Reshaping an antibody Fv against a mite CHCH domain protein

The target was a CHCH domain-containing protein from Pyroglyphidae: MSSSILEEKDPIEEMLDRTGCKNIHVSLQECMFEYKDWRKCQNLVNDLRDCMLKYEQQKRPEFQNE

The starting binder was this antibody Fv: VH: QVQLQESGPGLVKPSETLSLTCTVSGGSVSSKVVYWGWIRQPPGKGLEWIGSIFGKGRTEYNPSLKSRVTISVDTSKNQFSLKMNSMTAADTAVYYCARSLFGIDPSRDGWIGPIFNYWGQGTLVTVSS VL: QSALTQPPSVSGAPGQRVAISCTGSSANIEGLFAMHWYQQLPRTAPKLLIYGINLRASGVPDRFSGSQSGTSASLVITGLQPEDEADYFCQSLIGINGAQVFGTGTKVTVL

Modelled complex:
Amino acid sequence: MSSSILEEKDPIEEMLDRTGCKNIHVSLQECMFEYKDWRKCQNLVNDLRDCMLKYEQQKRPEFQNE
Amino acid sequence: QVQLQESGPGLVKPSETLSLTCTVSGGSVSSKVVYWGWIRQPPGKGLEWIGSIFGKGRTEYNPSLKSRVTISVDTSKNQFSLKMNSMTAADTAVYYCARSLFGIDPSRDGWIGPIFNYWGQGTLVTVSS
Amino acid sequence: QSALTQPPSVSGAPGQRVAISCTGSSANIEGLFAMHWYQQLPRTAPKLLIYGINLRASGVPDRFSGSQSGTSASLVITGLQPEDEADYFCQSLIGINGAQVFGTGTKVTVL
């Protein structure tokens, strides 16, 4: 696919696509637009972090660490 | 690969309105994940963020420019645009469009914030006095 | 209003280490702001170099590294190469109002 270079050059977006955490990321962005203060969006920050950590635990990074 | 290309006039008369368009390829201006921004750089000087737009209409602007700046999206052409009123010689600069991405570092409990990870090549706008 | 302040220039010979500071006005910067760094080669657009304090963008050599303590950040280039001659800008979010601010810029000259 011609888009593989794009995914490789944007590792954060690629990670969100693979992790299943994209909906939480979008919700956090909506919260930031509404309040303009990440501290008022702390629950969504925590949810996103927990989602990403769950992905890290399930997708053991054997190749990345070895 | 995401590519951004600025288009618009290179010369603007004082007091007139600048109108620039950024054409996006390899991505969508309607993306749920990214922002689309405008940054300028006067010759030989630093970078100044003008503003950003998310999706179809949510905008944030540099407070110093907010009164005369409008950023918009045309999803049918996969473009976003900058209008800046009341141009003066101080507004002479290279104008860049850029893609911005919100980031969270999973290894931290912290907010990384917006990052400009793809840039157009820039277009010089001269305000002739 | 407050700029991120960088030295106007730094220089080093090939193979040497240079460091570029970026200092914000402490009153308006929250303690959780990560600093990002951009490289601008002559007559080209800026390119993301370091984000999230110390994370390298794709394709950036490991001789580039970043650090941050409070409102002060540093970009370090070890093993300086001629192709590193460029302008370097820090960038962060300043204040709750969502203003994105670039530093004043540093020209790196390779002697």

The site was mostly helical, mixing hydrophobic residues (I12, L16, V26, L28, M32, F33, W38, V45, L48, M52) with polar and charged ones such as H25, Q29, E30 and R49, plus D10, K36 and D37 in loops. Binder residues are marked HC (heavy chain) or LC (light chain), unmarked residues are the target's, and numbering is sequential along each chain. All structures and outcomes were computed from models of the interface, not measured. Each design was compared with the parent sequence, the best one up to that point.

The first design put HC G103L+D109Q into CDR-H3. The starting Fv had no reliable docking position, so neither old residue had known partners. With these replacements, the binder matched the parent sequence in predicted binding and still failed to settle.

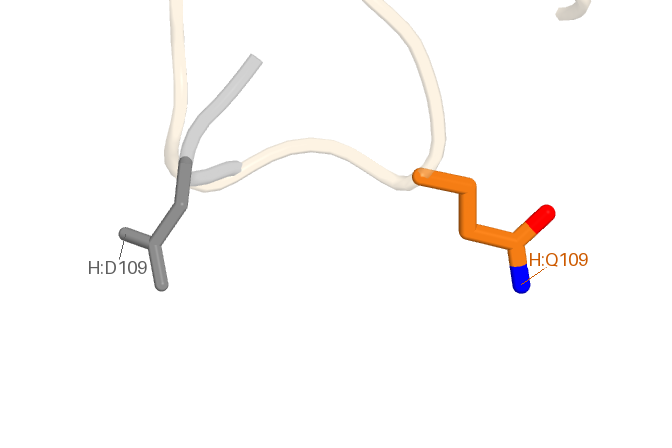
HC D109Q, old binder overlaid on the new pose, with the old side chain gray, the new orange, and no target residue (blue in these close-ups) near enough to draw. These views use one predicted model apiece and draw its polar contacts as dashes; a bond that most other predictions lack is treated as absent in the text.

Next came HC P106G + LC S58N, in CDR-H3 and CDR-L2, also without assignable contacts. The way I saw it, this was a non-event for predicted binding. Freeing the loop of a proline brought no convincing pose.

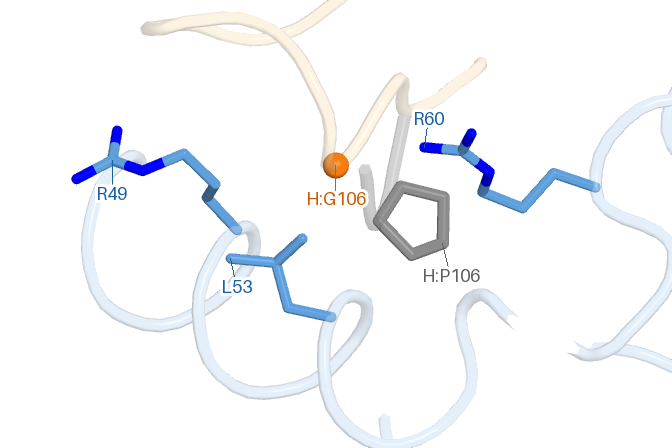
HC P106G with target R49, L53 and R60, old binder overlaid on the new pose.

HC L101F+N117P changed both ends of the still unplaced CDR-H3. The computed effect on binding was neutral, and the docking stayed uncertain despite the new aromatic ring.

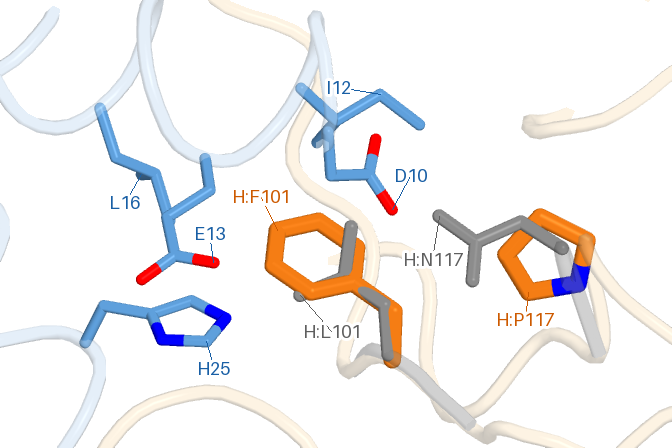
HC L101F+N117P with target D10, I12, E13, L16 and H25.

Consider HC G26S+L101S+W111Q, which made CDR-H1 and CDR-H3 more polar at positions with no established partners. It left predicted binding about where it was, with no trustworthy interface to interpret.

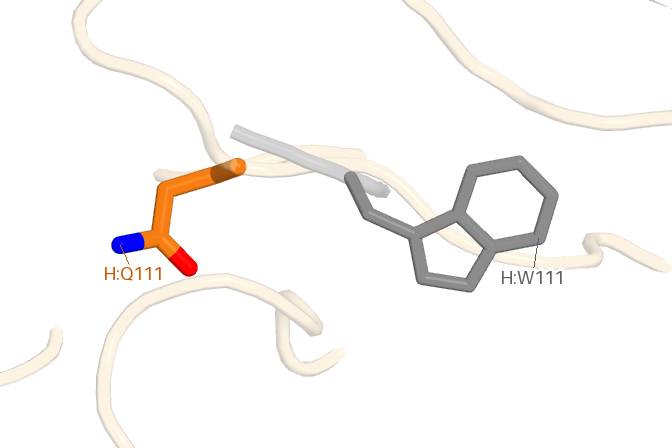
HC W111Q, old binder overlaid on the new pose, with no target residue near enough to draw.

HC F102I + LC S58P altered CDR-H3 and CDR-L2, where contacts were likewise undefined. By the prediction this was likely a wash. The Fv remained unplaced, and the starting sequence remained the parent.

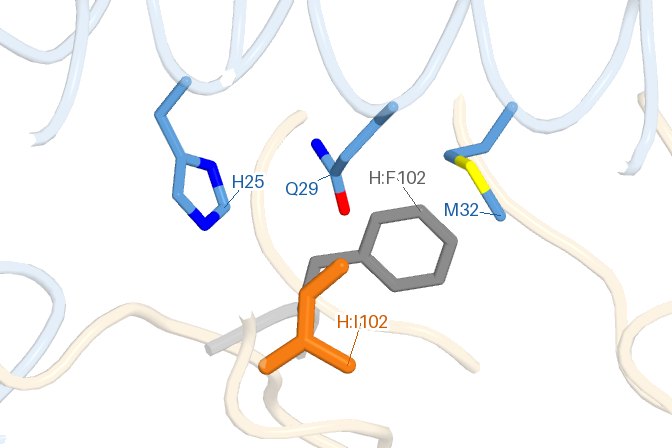
HC F102I with target H25, Q29 and M32.

HC L101Y+P106L + LC I96S replaced unplaced residues in both CDR3 loops. Afterwards the binder showed a gain in predicted affinity and became the parent sequence. A definite pose emerged: HC Y101 lay against I12 and H25, HC L106 against R49 and M52, and LC S96 grazed K36. The heavy-chain side chains plausibly anchored CDR-H3 on separate patches, though no replacement was isolated.

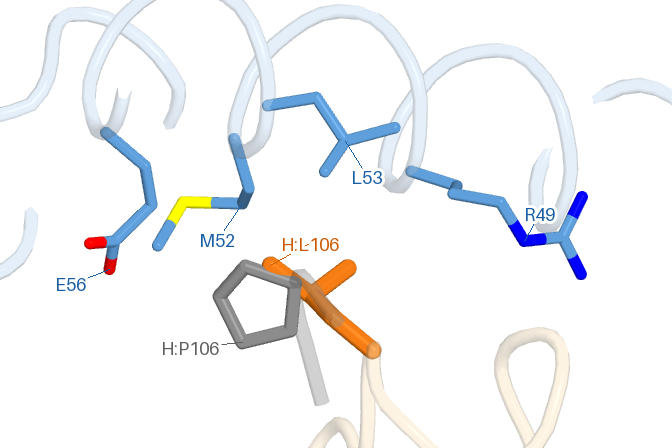
HC P106L with target R49, M52, L53 and E56, old binder overlaid on the new pose.

In HC E60N + LC G95I, the CDR-H2 glutamate had rested on target F33 and the CDR-L3 glycine had only brushed K36. With both in place, the binder far outperformed the parent sequence in the model and succeeded it. HC N60 touched F33 and K36, while LC I95 nestled against W38 and R39 and hydrogen-bonded to W38 backbone to backbone. The pose shifted, bringing HC S52 onto F33 and HC F54 onto E30, and taking HC Y101 off H25 and HC L106 off R49. I suspect that covering the tryptophan with a branched hydrophobic group helped, as might removing an acid near E30.

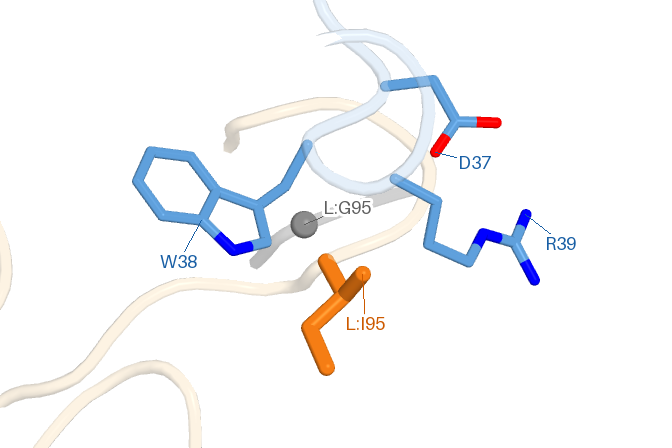
LC G95I with target D37, W38 and R39.

HC F54L + LC F33G removed one ring lying across target Q29, E30 and F33, and another, in CDR-L1, lying on W38. To my eye this was a non-event for computed binding, and the parent sequence stayed. HC L54 kept the same partners, while LC G33 had no lasting contact. Leucine apparently sufficed, and new contacts elsewhere, such as HC Y35 on Q29, may have offset the loss at W38.

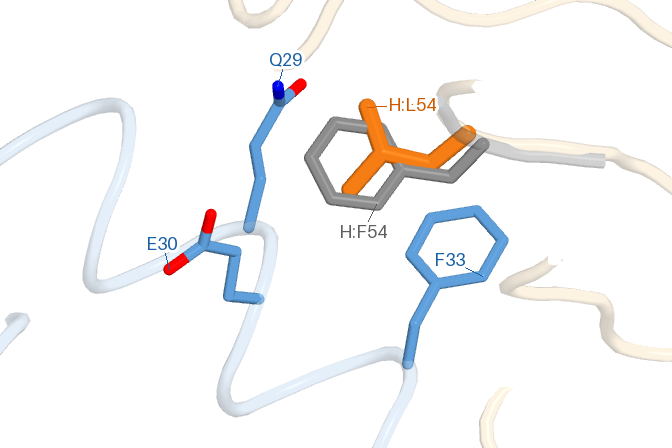
HC F54L with target Q29, E30 and F33.

HC D109E + LC F33I changed an aspartate with no stable partner and that same ring on W38. The predicted effect was favorable, and both replacements were carried forward. HC E109 made a hydrogen bond involving backbone with R49, LC I33 stayed on W38, and HC F102 gained L28, though HC W111 left L48. Either the new bond or a better aliphatic fit could have been responsible.

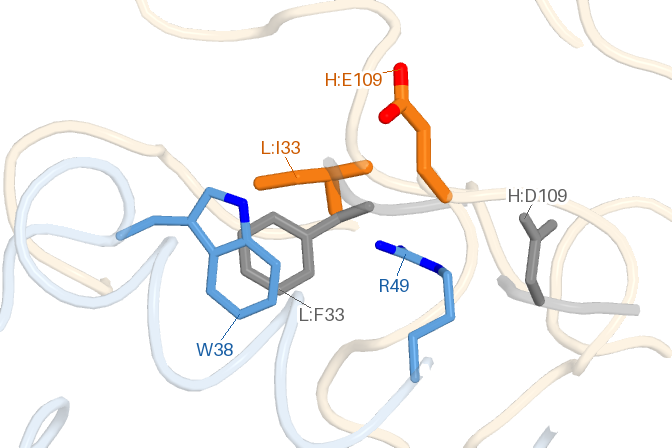
HC D109E + LC F33I with target W38 and R49, old binder overlaid on the new pose.

Take HC G26K+V33G+R108K. The glycine had hydrogen-bonded through its backbone to E8, the valine had sat among E13, L16 and K22, and the arginine had skimmed R49. The set worsened predicted binding and was dropped. Neither lysine found a steady partner, HC G33 only grazed H25, V26 and Q29, and HC K32 lost both V26 and its salt bridge to E30. Removing the valine probably loosened CDR-H1.

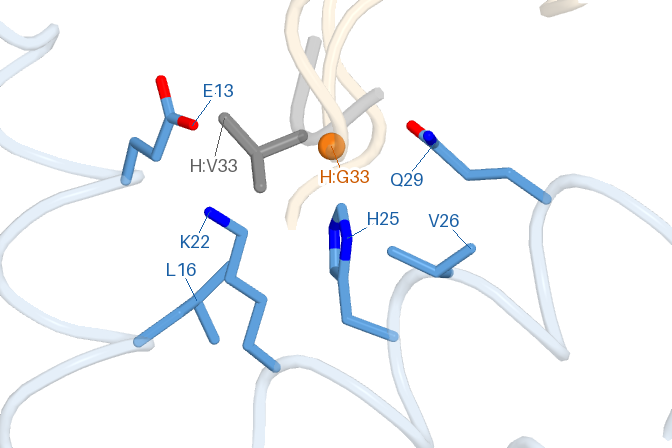
HC V33G with target E13, L16, K22, H25, V26 and Q29.

HC R99K + LC S96K replaced an arginine paired with D10 and a serine at the fringe of K36, D37 and R39. The model made this a likely setback, and it was not kept. HC K99 preserved the salt bridge, but LC K96 pressed against R39, and HC K32 lost its bridge to E30. Placing like charges together may have contributed.

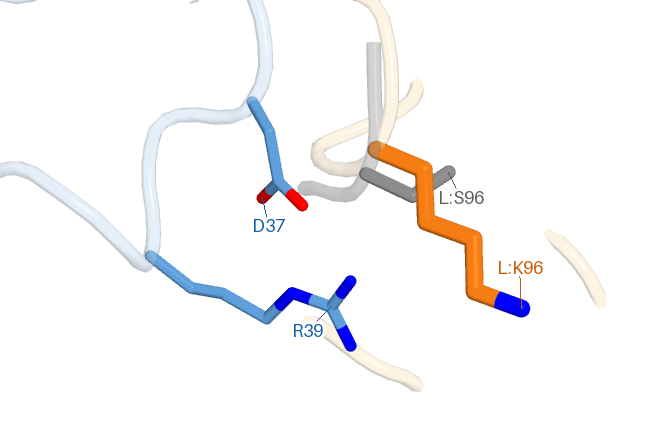
LC S96K with target D37 and R39.

HC F54V+G110E + LC N97Q changed the ring over Q29, E30 and F33, along with residues in slight contact with R49 and K36, respectively. After this the binder showed a large loss in predicted affinity, and the parent sequence stood. No reliable pose survived, leaving no contacts to explain why. Valine may have been too short where leucine had served, or CDR-H3 may have needed its glycine.

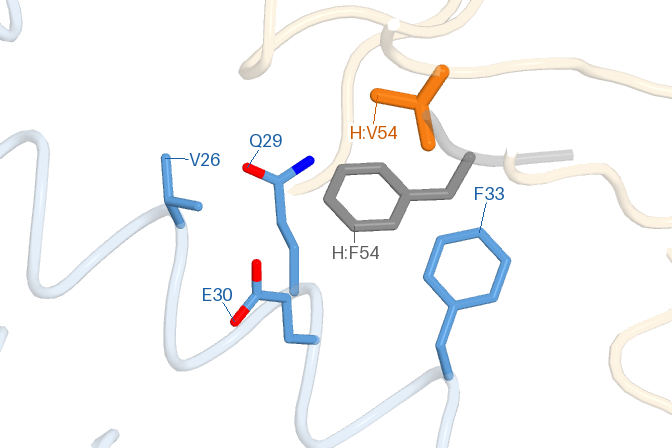
HC F54V with target V26, Q29, E30 and F33.

HC R99Y+F102V replaced the salt-bridge partner of D10 and a ring lying on L28, Q29 and M32. So modified, the binder underperformed the parent sequence in the prediction and was set aside. HC Y99 hydrogen-bonded to D10 and touched I12, but without a charge. HC V102 retained the backbone bonds to H25 and Q29 yet missed L28, and E30 switched from HC K32 to HC R58. Weaker charge pairing and less burial were both plausible costs.

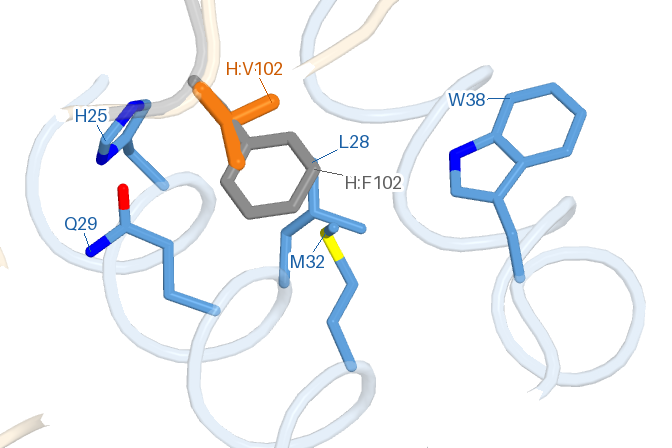
HC F102V with target H25, L28, Q29, M32 and W38.

HC F54R+T59I revisited the ring over Q29, E30 and F33, together with a threonine lightly touching F33 and K36. As I read the model, this was a large loss for binding, and it went no further. HC R54 and HC R58 formed salt bridges with E30, while HC K32 lost its own. HC I59 only brushed F33, which lost its packing with HC positions 35, 52 and 54. Extra charge pairs seemingly could not repay uncovering that aromatic ring.

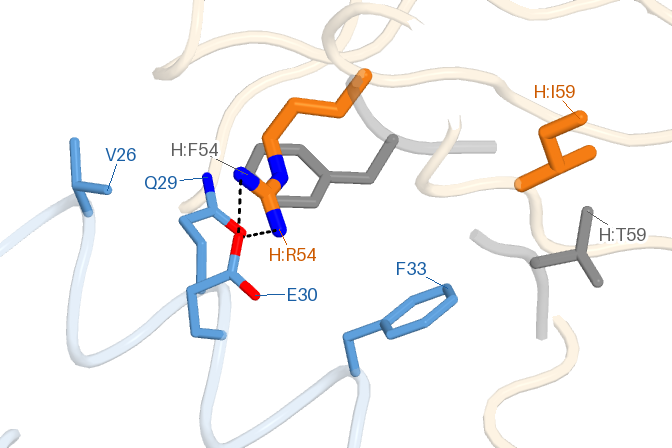
HC F54R+T59I with target V26, Q29, E30 and F33.

In HC K32N+R58Y+R99Y, the lysine had engaged V26, Q29 and E30, and the arginines F33 and D10, respectively. The computed effect was unfavorable, so the parent sequence held. HC N32 kept only V26, HC Y58 lay on E30 and F33, and HC Y99 again met D10 and I12. The added packing probably did not make up for losing the salt bridges to E30 and D10.

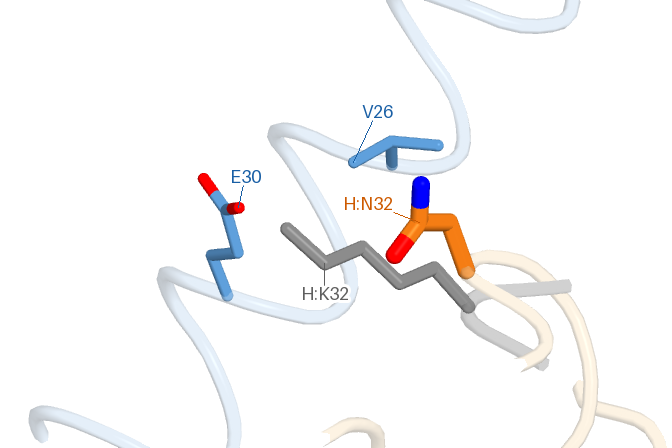
HC K32N with target V26 and E30.

Now consider HC K32R+V34F+G55S, which changed that same lysine on V26, Q29 and E30, a valine just reaching D10 and Q29, and a glycine with no steady contact. It improved predicted binding and was adopted. HC R32 preserved the lysine's interactions, HC F34 spread over D10 and I12, and HC S55 found no partner. HC R58 also bridged to E30, and HC I112 gained L48. Filling space near I12 while keeping the positive charge was a reasonable explanation, though neither was tested alone.

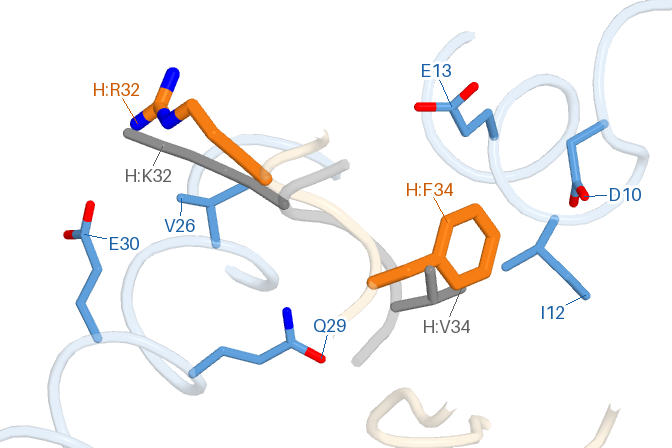
HC K32R+V34F with target D10, I12, E13, V26, Q29 and E30.

That design was the best overall, with a confidently modelled interface and far better predicted binding than the start. It carried HC K32R+V34F+G55S+E60N+L101Y+P106L+D109E and LC F33I+G95I+I96S: VH: QVQLQESGPGLVKPSETLSLTCTVSGGSVSSRVFYWGWIRQPPGKGLEWIGSIFSKGRTNYNPSLKSRVTISVDTSKNQFSLKMNSMTAADTAVYYCARSYFGIDLSREGWIGPIFNYWGQGTLVTVSS VL: QSALTQPPSVSGAPGQRVAISCTGSSANIEGLIAMHWYQQLPRTAPKLLIYGINLRASGVPDRFSGSQSGTSASLVITGLQPEDEADYFCQSLIISNGAQVFGTGTKVTVL

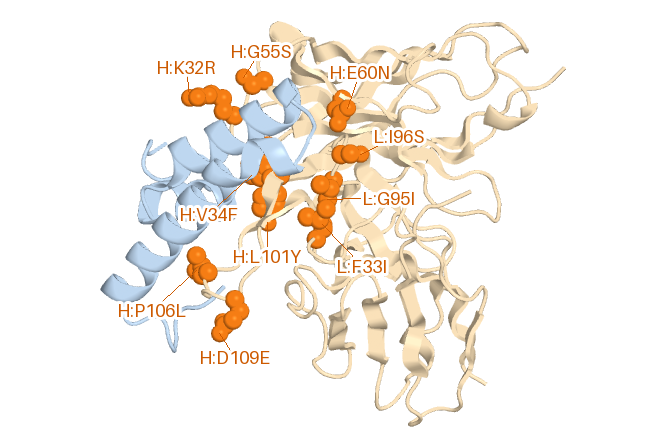
The final complex, target pale blue and binder pale orange, with side chains that differ from the start as orange spheres.

Bearing in mind that replacements always came in groups, the predictions favored broad hydrophobic cover on this target. That meant phenylalanine or leucine at HC 54, with HC Y35, over target F33; HC F102 on L28 and M32; aromatic HC F34 and Y101 on I12; and HC V33 by L16. Aliphatic HC I104, L106 and I112 covered the V45, L48 and M52 patch, while LC I33, L93 and I95 surrounded W38. Backbone hydrogen bonds to H25, Q29, K36 and W38 completed the fit.

The models also favored positive residues facing the target's acids: arginine or lysine at HC 32 and arginine at HC 58 for E30, and arginine at HC 99 for D10. Every design that lost the HC 32 salt bridge was predicted to bind worse. They argued, with the same caution, against shrinking HC V33 or F102, putting valine or arginine at HC 54, neutralizing HC 32 or 99, and setting a lysine beside R39.